Client: The target is a ferredoxin from Streptomyces, possibly just one domain of it: MTNGTVAAPTPAAPAALPGLTAAVREVLRLPTRDTVTDSQARGADCVWCGRGALNAETAVDLGEQHDETGTGWFPRACLKCAADRAHKGLFAHTPACEQCVDEAVLCPVGRALYRLVREGRRA

The starting design is a 64-residue minibinder: GAKELIEKLVSRVEKYKGKSPDDIDYSLMAAIAILSAHNFTDPELKKLAEETIEALKEILKKIQ

Predicted structure:
């Protein structure tokens, strides 16, 4: 009786959060894999400040990244760090973007950065 | 020119007044970012831009 072990189905992931595009992630300036801990790389701790016990409802999924060898890692951030990085990114991106100078509300990158800023401000 | 940039950014903020709160908030932040990064060579326009930035920041404080 040879029965290959079939991995248990992974529980269904929560409905995909609106993903950050590659352009948005580039503006946020993610750290490289070799500068973060294993806990940051697996998404347990904030990739920027190292805060553990990220809030599952508010933590920002930065999407799967790959290191130089092609190995995947899964950074997440707390809302505060994501908002701080997005604020800096908005001020760097907006003056350099023709769409933002012409009509900022039509720029997908600028809008995504702005929404991260807004979410971090908490009412 | 530079004067038209200042006027465009101010009028864009006014355009969104009374509409989506996110759009006016975002437009204020974008205008401040653009004016802050622009290199104004005319001293009178530079002063106007600095005053405009401060006025926009005050509006932003009131709506945040």
């Amino acid at each position: 009786m040879t029965n290959g072990t079939v991995a248990a189905p992974t529980p269904a992931a929560p409905a995909a959060l609106p993903g950050l595009t590659a352009a948005v992630r580039e503006v946020l300036r993610l750290p490289t894999r070799d500068t973060v801990t294993d806990s940051q790389a697996r998404g347990a701790d904030c990739v920027w400040c190292g805060r553990g016990a990220l809030n599952a409802e508010t933590a920002v999924d930065l999407g799967e990244q790959h290191d130089e060898t092609g190995t995947g890692w899964f950074p997440r951030a707390c809302l505060k760090c994501a908002a701080d990085r997005a604020h800096k990114g908005l001020f760097a991106h907006t003056p350099a973007c023709e769409q933002c100078v012409d009509e900022a509300v039509l720029c997908p990158v600028g809008r995504a950065l702005y929404r991260l800023v807004r979410e971090g401000r908490r009412a | 020119g530079a004067k038209e940039l200042i006027e465009k950014l101010v009028s864009r903020v006014e355009k969104y007044k009374g509409k989506s709160p996110d759009d006016i908030d975002y437009s204020l932040m974008a205008a401040i970012a653009i004016l802050s990064a622009h290199n104004f060579t005319d001293p009178e326009l530079k002063k106007l831009a600095e005053e405009t930035i401060e006025a926009l920041k005050e509006i932003l404080k009131k709506i945040q």

Where does it sit?

Consultant: On a mostly helical site with a hydrophobic patch around Leu90 and Phe91, an acidic stretch at Asp102 and Glu103, and Tyr114 amid several arginines. The binder's first helix faces the acids, and its second covers the rest. Residues numbered up to 64 here are the binder's, and higher ones are the target's. All structures and binding outcomes come from computer prediction rather than measurement.

Client: The first round is Leu45Thr, in the third helix, where leucine makes no lasting target contact. What happens?

Consultant: It scores above the start and becomes the working design. Thr45 has no lasting contact either. Arg12 gains a salt bridge to Glu103, and Tyr26 a hydrogen bond to the Gly110 backbone, so the benefit is probably indirect.

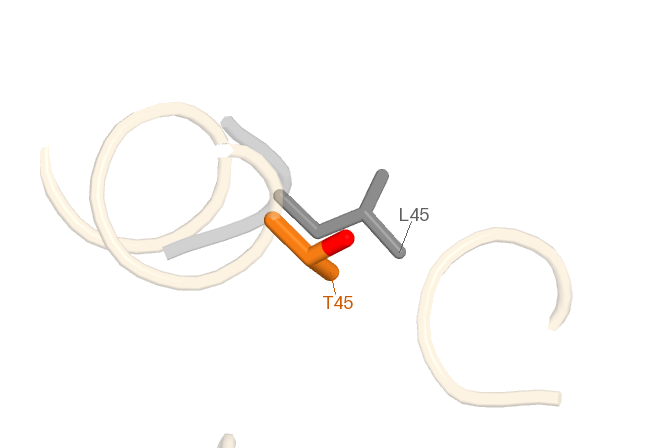
Leu45Thr, with no target residue near enough to draw; close-ups show the old side chain gray, the new one orange and target residues blue. Here and below, any dashes link polar atoms that lie close in one sampled model; the text counts only contacts that most of the models share.

Client: Next is Ala31Asp/Thr45Asn, in the second and third helices. Neither old residue steadily touches the target.

Consultant: The pair scores far below the working design, and no reliable binding arrangement emerges. Aspartate and asparagine both suit helices poorly and may disturb the fold, but contacts cannot explain this result.

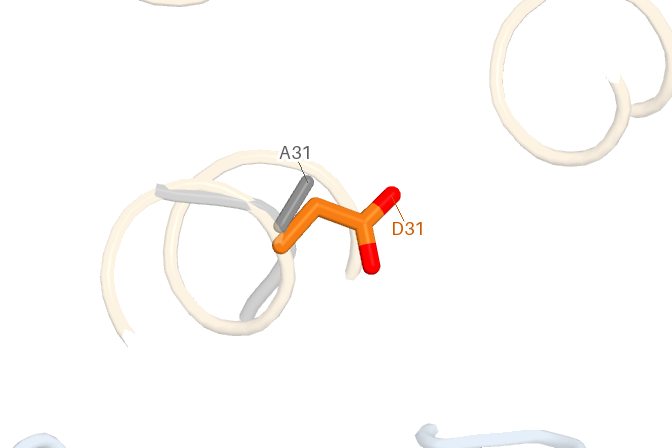
Ala31Asp, with no target residue close enough to show.

Client: What about Asp22Phe? That second-helix aspartate hydrogen-bonds to Tyr114, lies against it and Arg118, and forms a salt bridge with the arginine.

Consultant: This scores below the working design. Phe22 rests on Arg111, Tyr114 and Arg115, but its polar links are gone, as are those of Asp25. Added packing apparently cannot replace charge pairing here.

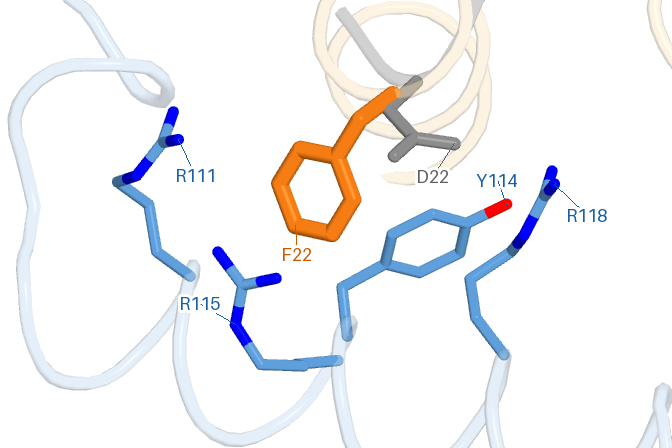
Asp22Phe with target residues Arg111, Tyr114, Arg115 and Arg118.

Client: And Leu5Tyr/Asp25Trp? Leu5, in the first helix, grazes Val101. Asp25, in the second, leans on Tyr114, hydrogen-bonds to it and pairs with Arg121.

Consultant: Together they score far below the working design. Tyr5 finds no stable partner, while Trp25 covers Tyr114, Val117 and Arg118 without either polar link. Arg12 also loses Glu103. Removing the acid is a plausible cause, though either swap could contribute.

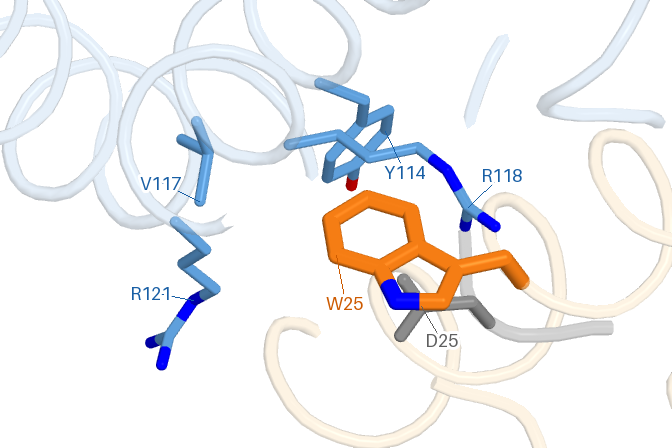
Asp25Trp beside the target's Tyr114, Val117, Arg118 and Arg121.

Client: Ser27Ala/Ala33Met changes the second helix. Ser27 only brushes Val105, and Ala33 sits against Phe91 and Thr94.

Consultant: That scores above the working design, and both swaps carry forward. Ala27 still just brushes Val105. Met33 reaches Leu90 and Phe91, as Met29 leaves the former and Ile32 the latter. Flexible methionine may suit this hydrophobic patch, and alanine may steady the helix, but this round cannot divide the credit.

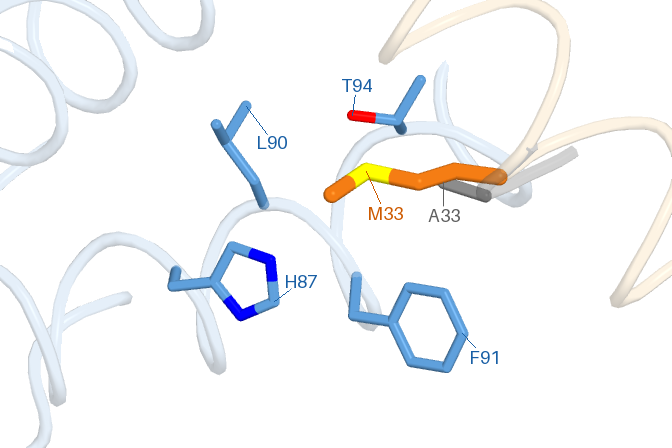
Ala33Met with the target's His87, Leu90, Phe91 and Thr94.

Client: How does Tyr16Trp/Asp22Met fare? Tyr16, in the first helix, hydrogen-bonds to Glu103 and touches Val105. Asp22 meets Tyr114 and pairs with Arg118.

Consultant: It scores far below the working design. Trp16 keeps the tyrosine's contacts, while Met22 lies along Tyr114, Arg115 and Arg118 with no salt bridge. The missing charge is the likelier culprit, though tryptophan's bulk could also matter.

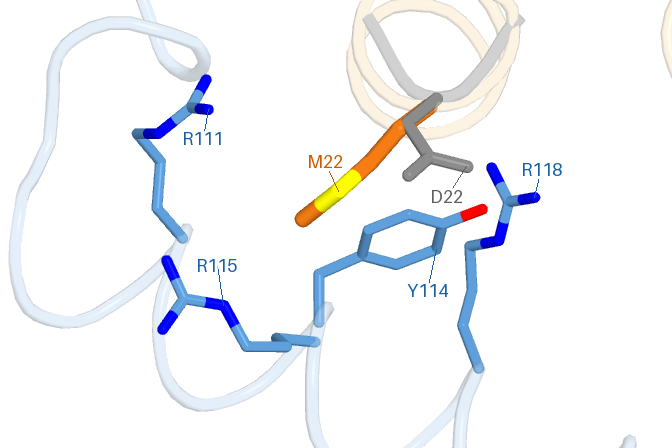
Asp22Met among target residues Arg111, Tyr114, Arg115 and Arg118.

Client: Ala27Ser restores the original serine, where alanine has only a glancing contact with Val105. What follows?

Consultant: The reversal scores below the working design, so alanine itself helps. Serine's contact is equally faint, while Lys8 moves from Val101 to Asp102 and Lys15 stops resting on Glu103. Serine's weaker preference for helices is a reasonable explanation.

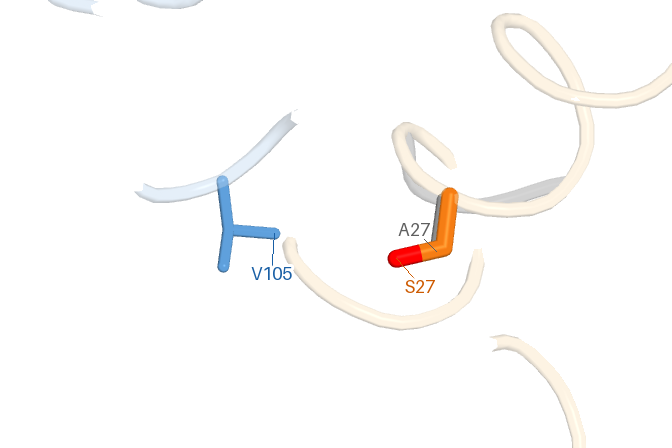
Ala27Ser beside the target's Val105.

Client: Then Leu9Glu/Asp22Ile. Leu9, in the first helix, hardly reaches Val101, and Asp22 still engages Tyr114 and Arg118.

Consultant: The result scores far below the working design, with no trustworthy placement on the target. Isoleucine cannot pair with Arg118, and Glu9 puts a charge where leucine may support the binder's core. Either could be responsible.

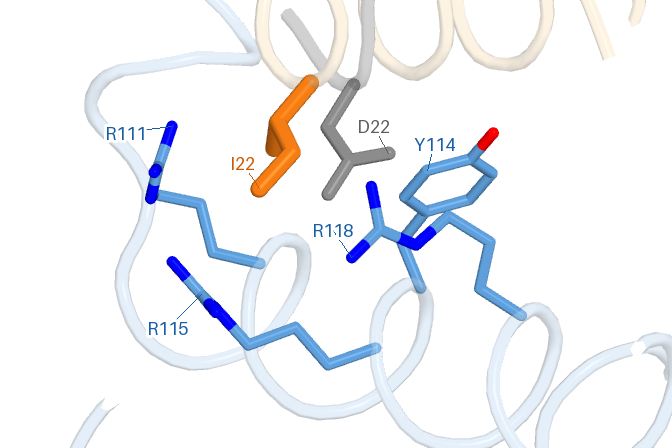
Asp22Ile with the target's Arg111, Tyr114, Arg115 and Arg118.

Client: What of Tyr26Glu/Met33Ile? Tyr26 nestles among Ala104, Val105, Gly110, Arg111 and Tyr114 in the second helix's contact area, hydrogen-bonding to the Ala104 and Gly110 backbones. Met33 covers Leu90 and Phe91.

Consultant: It scores far below the working design, and the model cannot settle on a complex. Replacing an enclosed ring with a charge is probably costly, though branched isoleucine may also fit poorly at 33.

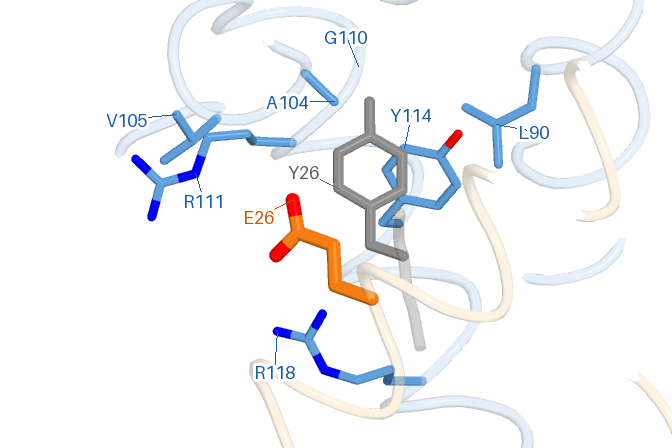
Tyr26Glu with target residues including Ala104, Val105, Gly110 and Tyr114.

Client: And Asp25Glu/Tyr26Phe? Asp25 now has only its packing and hydrogen bond with Tyr114, and Tyr26 fills the same pocket.

Consultant: This pair scores above the working design and replaces it. Glu25 keeps Tyr114 and reaches Arg121 for a salt bridge. Phe26 gives up the backbone hydrogen bonds but retains the packing and adds Leu90. The hydroxyl therefore looks dispensable, and the longer acid may help, although neither swap is tested alone.

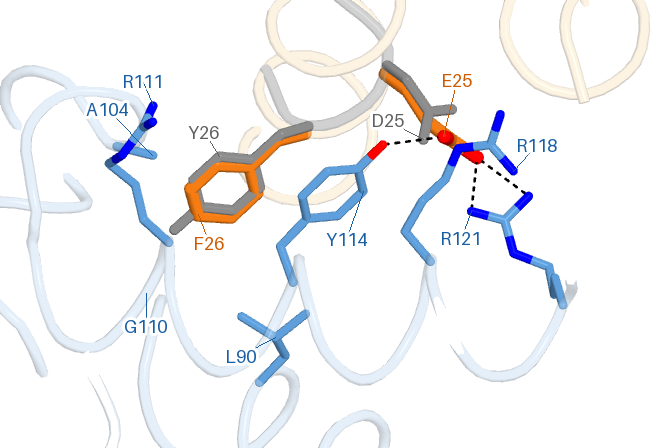
Asp25Glu/Tyr26Phe with target residues including Leu90, Ala104, Tyr114 and Arg121.

Client: Next comes Glu25Gln, at the residue linking Tyr114 and Arg121.

Consultant: Glutamine scores below the working design. It keeps the hydrogen bond to Tyr114 but loses the packing and the salt bridge. Since the two side chains are nearly the same size, the charge seems to matter.

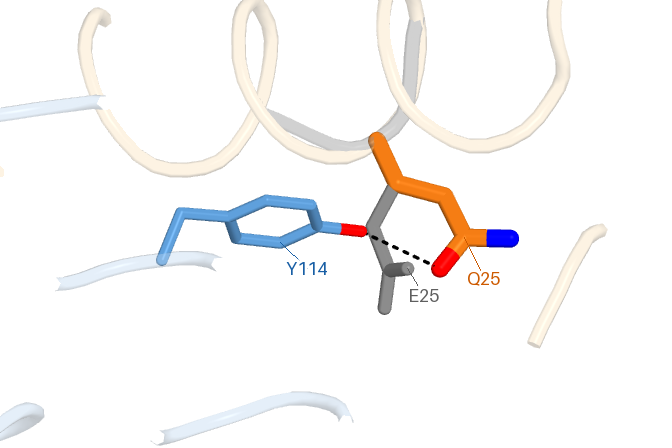
Glu25Gln near the target's Tyr114, with the old binder laid onto the new pose.

Client: What does Ile34Phe do? This second-helix isoleucine sits against Thr94 and Val101.

Consultant: It scores far below the working design. Phe34 keeps Val101 but trades Thr94 for Pro95, and Lys8, Arg12 and Lys15 all lose packing. The ring may be too large, nudging the first helix out of position.

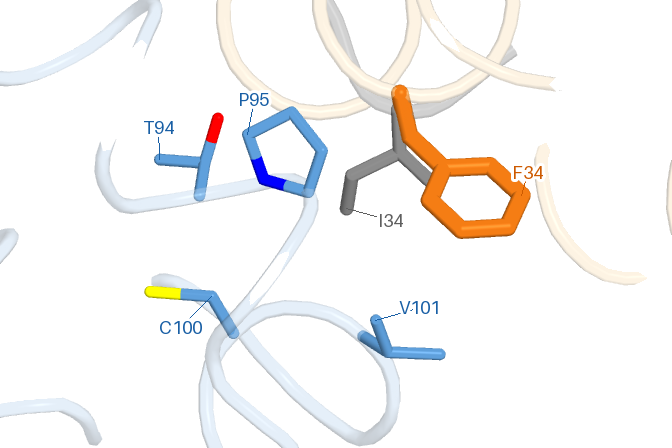
Ile34Phe with the target's Thr94, Pro95, Cys100 and Val101.

Client: And Ala27Gln, where alanine just skims Val105?

Consultant: It scores about level with the working design, so alanine stays. Gln27 adds a hydrogen bond to the Ala104 backbone for no clear gain. Both residues favor helices more than serine does, which may count for more than contacts here.

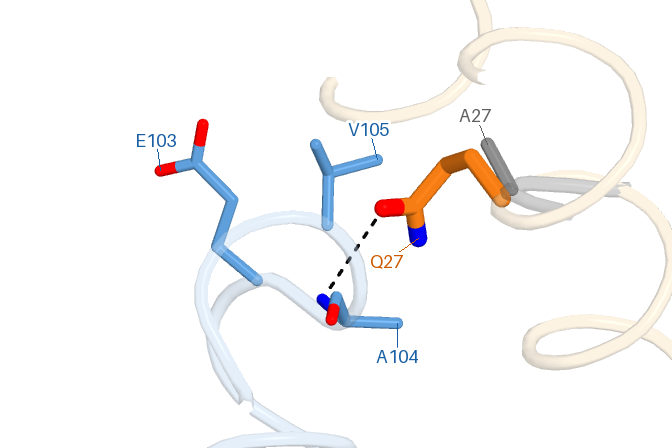
Ala27Gln beside target residues Glu103, Ala104 and Val105.

Client: Consider Glu25Tyr/Ile34Leu. Glu25 holds Tyr114 and Arg121, while Ile34 touches Thr94 and Val101.

Consultant: The combination scores far below the working design. Tyr25 merely rests on Tyr114. Leu34 keeps both neighbors and adds Pro95, though Lys8 leaves Val101. The lost polar links at 25 could account for the drop, so leucine's own effect remains uncertain.

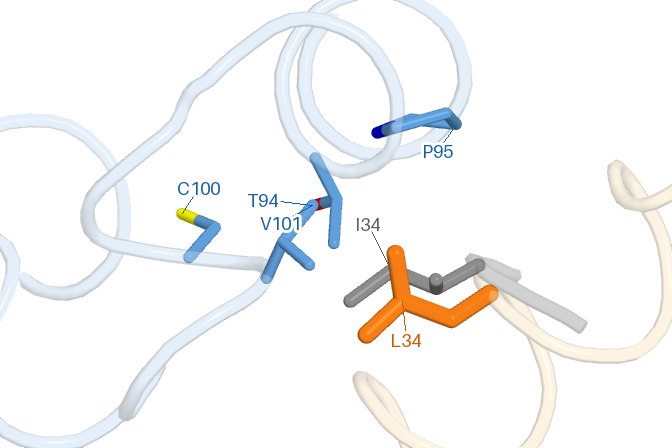
Ile34Leu with the target's Thr94, Pro95, Cys100 and Val101.

Client: What about Glu25Ile, again replacing the partner of Tyr114 and Arg121?

Consultant: Isoleucine scores far below the working design. It touches Tyr114 without a hydrogen bond or salt bridge. Thr45 and Ala49 now meet Phe91 while first-helix contacts fall away, suggesting that the binder shifts. Glutamine's smaller penalty may reflect its surviving hydrogen bond.

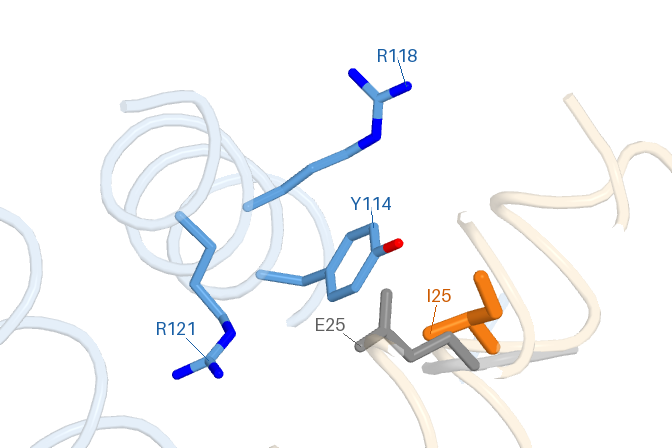
Glu25Ile near the target's Tyr114, Arg118 and Arg121.

Client: And Tyr16Glu/Asp22Glu? Tyr16 hydrogen-bonds to Glu103 and touches Val105. Asp22 hydrogen-bonds to Tyr114 and pairs with Arg118.

Consultant: This scores roughly even with the working design, which stays unchanged. Glu22 preserves the salt bridge and a backbone hydrogen bond to Tyr114. Glu16 keeps Val105 but brings a like charge near Glu103. Both swaps may be tolerated, or their effects may cancel.

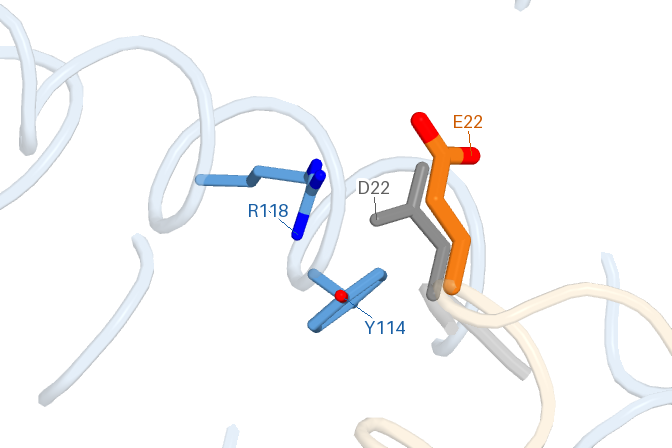
Asp22Glu with the target's Tyr114 and Arg118.

Client: Which design is best overall?

Consultant: The one carrying Asp25Glu/Tyr26Phe/Ser27Ala/Ala33Met/Leu45Thr, which scores far above the start and has a confidently predicted interface. Its sequence is: GAKELIEKLVSRVEKYKGKSPDDIEFALMAAIMILSAHNFTDPETKKLAEETIEALKEILKKIQ

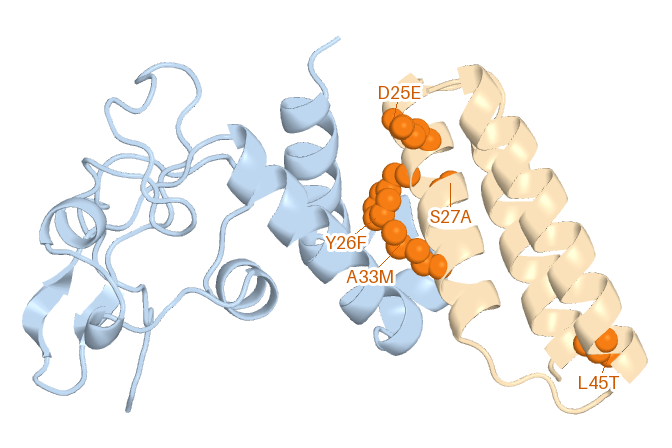
The final complex, with the target pale blue, the binder pale orange and side chains that differ from the start as orange spheres.

Client: So what does this target want from a binder?

Consultant: The predictions favor a second helix with a hydrophobic face and an acidic end. Acids at 22 and 25 pair with Arg118 and Arg121 while holding Tyr114, and Asp23 meets Arg111. Position 26 suits an aromatic ring, with no hydroxyl needed. Met33 covers Leu90 and Phe91, Ile34 fits against Thr94 and Val101, and Ala37 rests on Pro95. On the first helix, Arg12 and Lys15 complement the target's acidic stretch, though neither is varied. Alanine or glutamine suits 27, and threonine beats leucine at 45 for unclear reasons.

The predictions argue against removing either acid at 22 or 25, placing a bulky ring at 34, or returning to serine at 27. Charges at 9, 26 and 31 also look risky, although each appears only alongside another swap.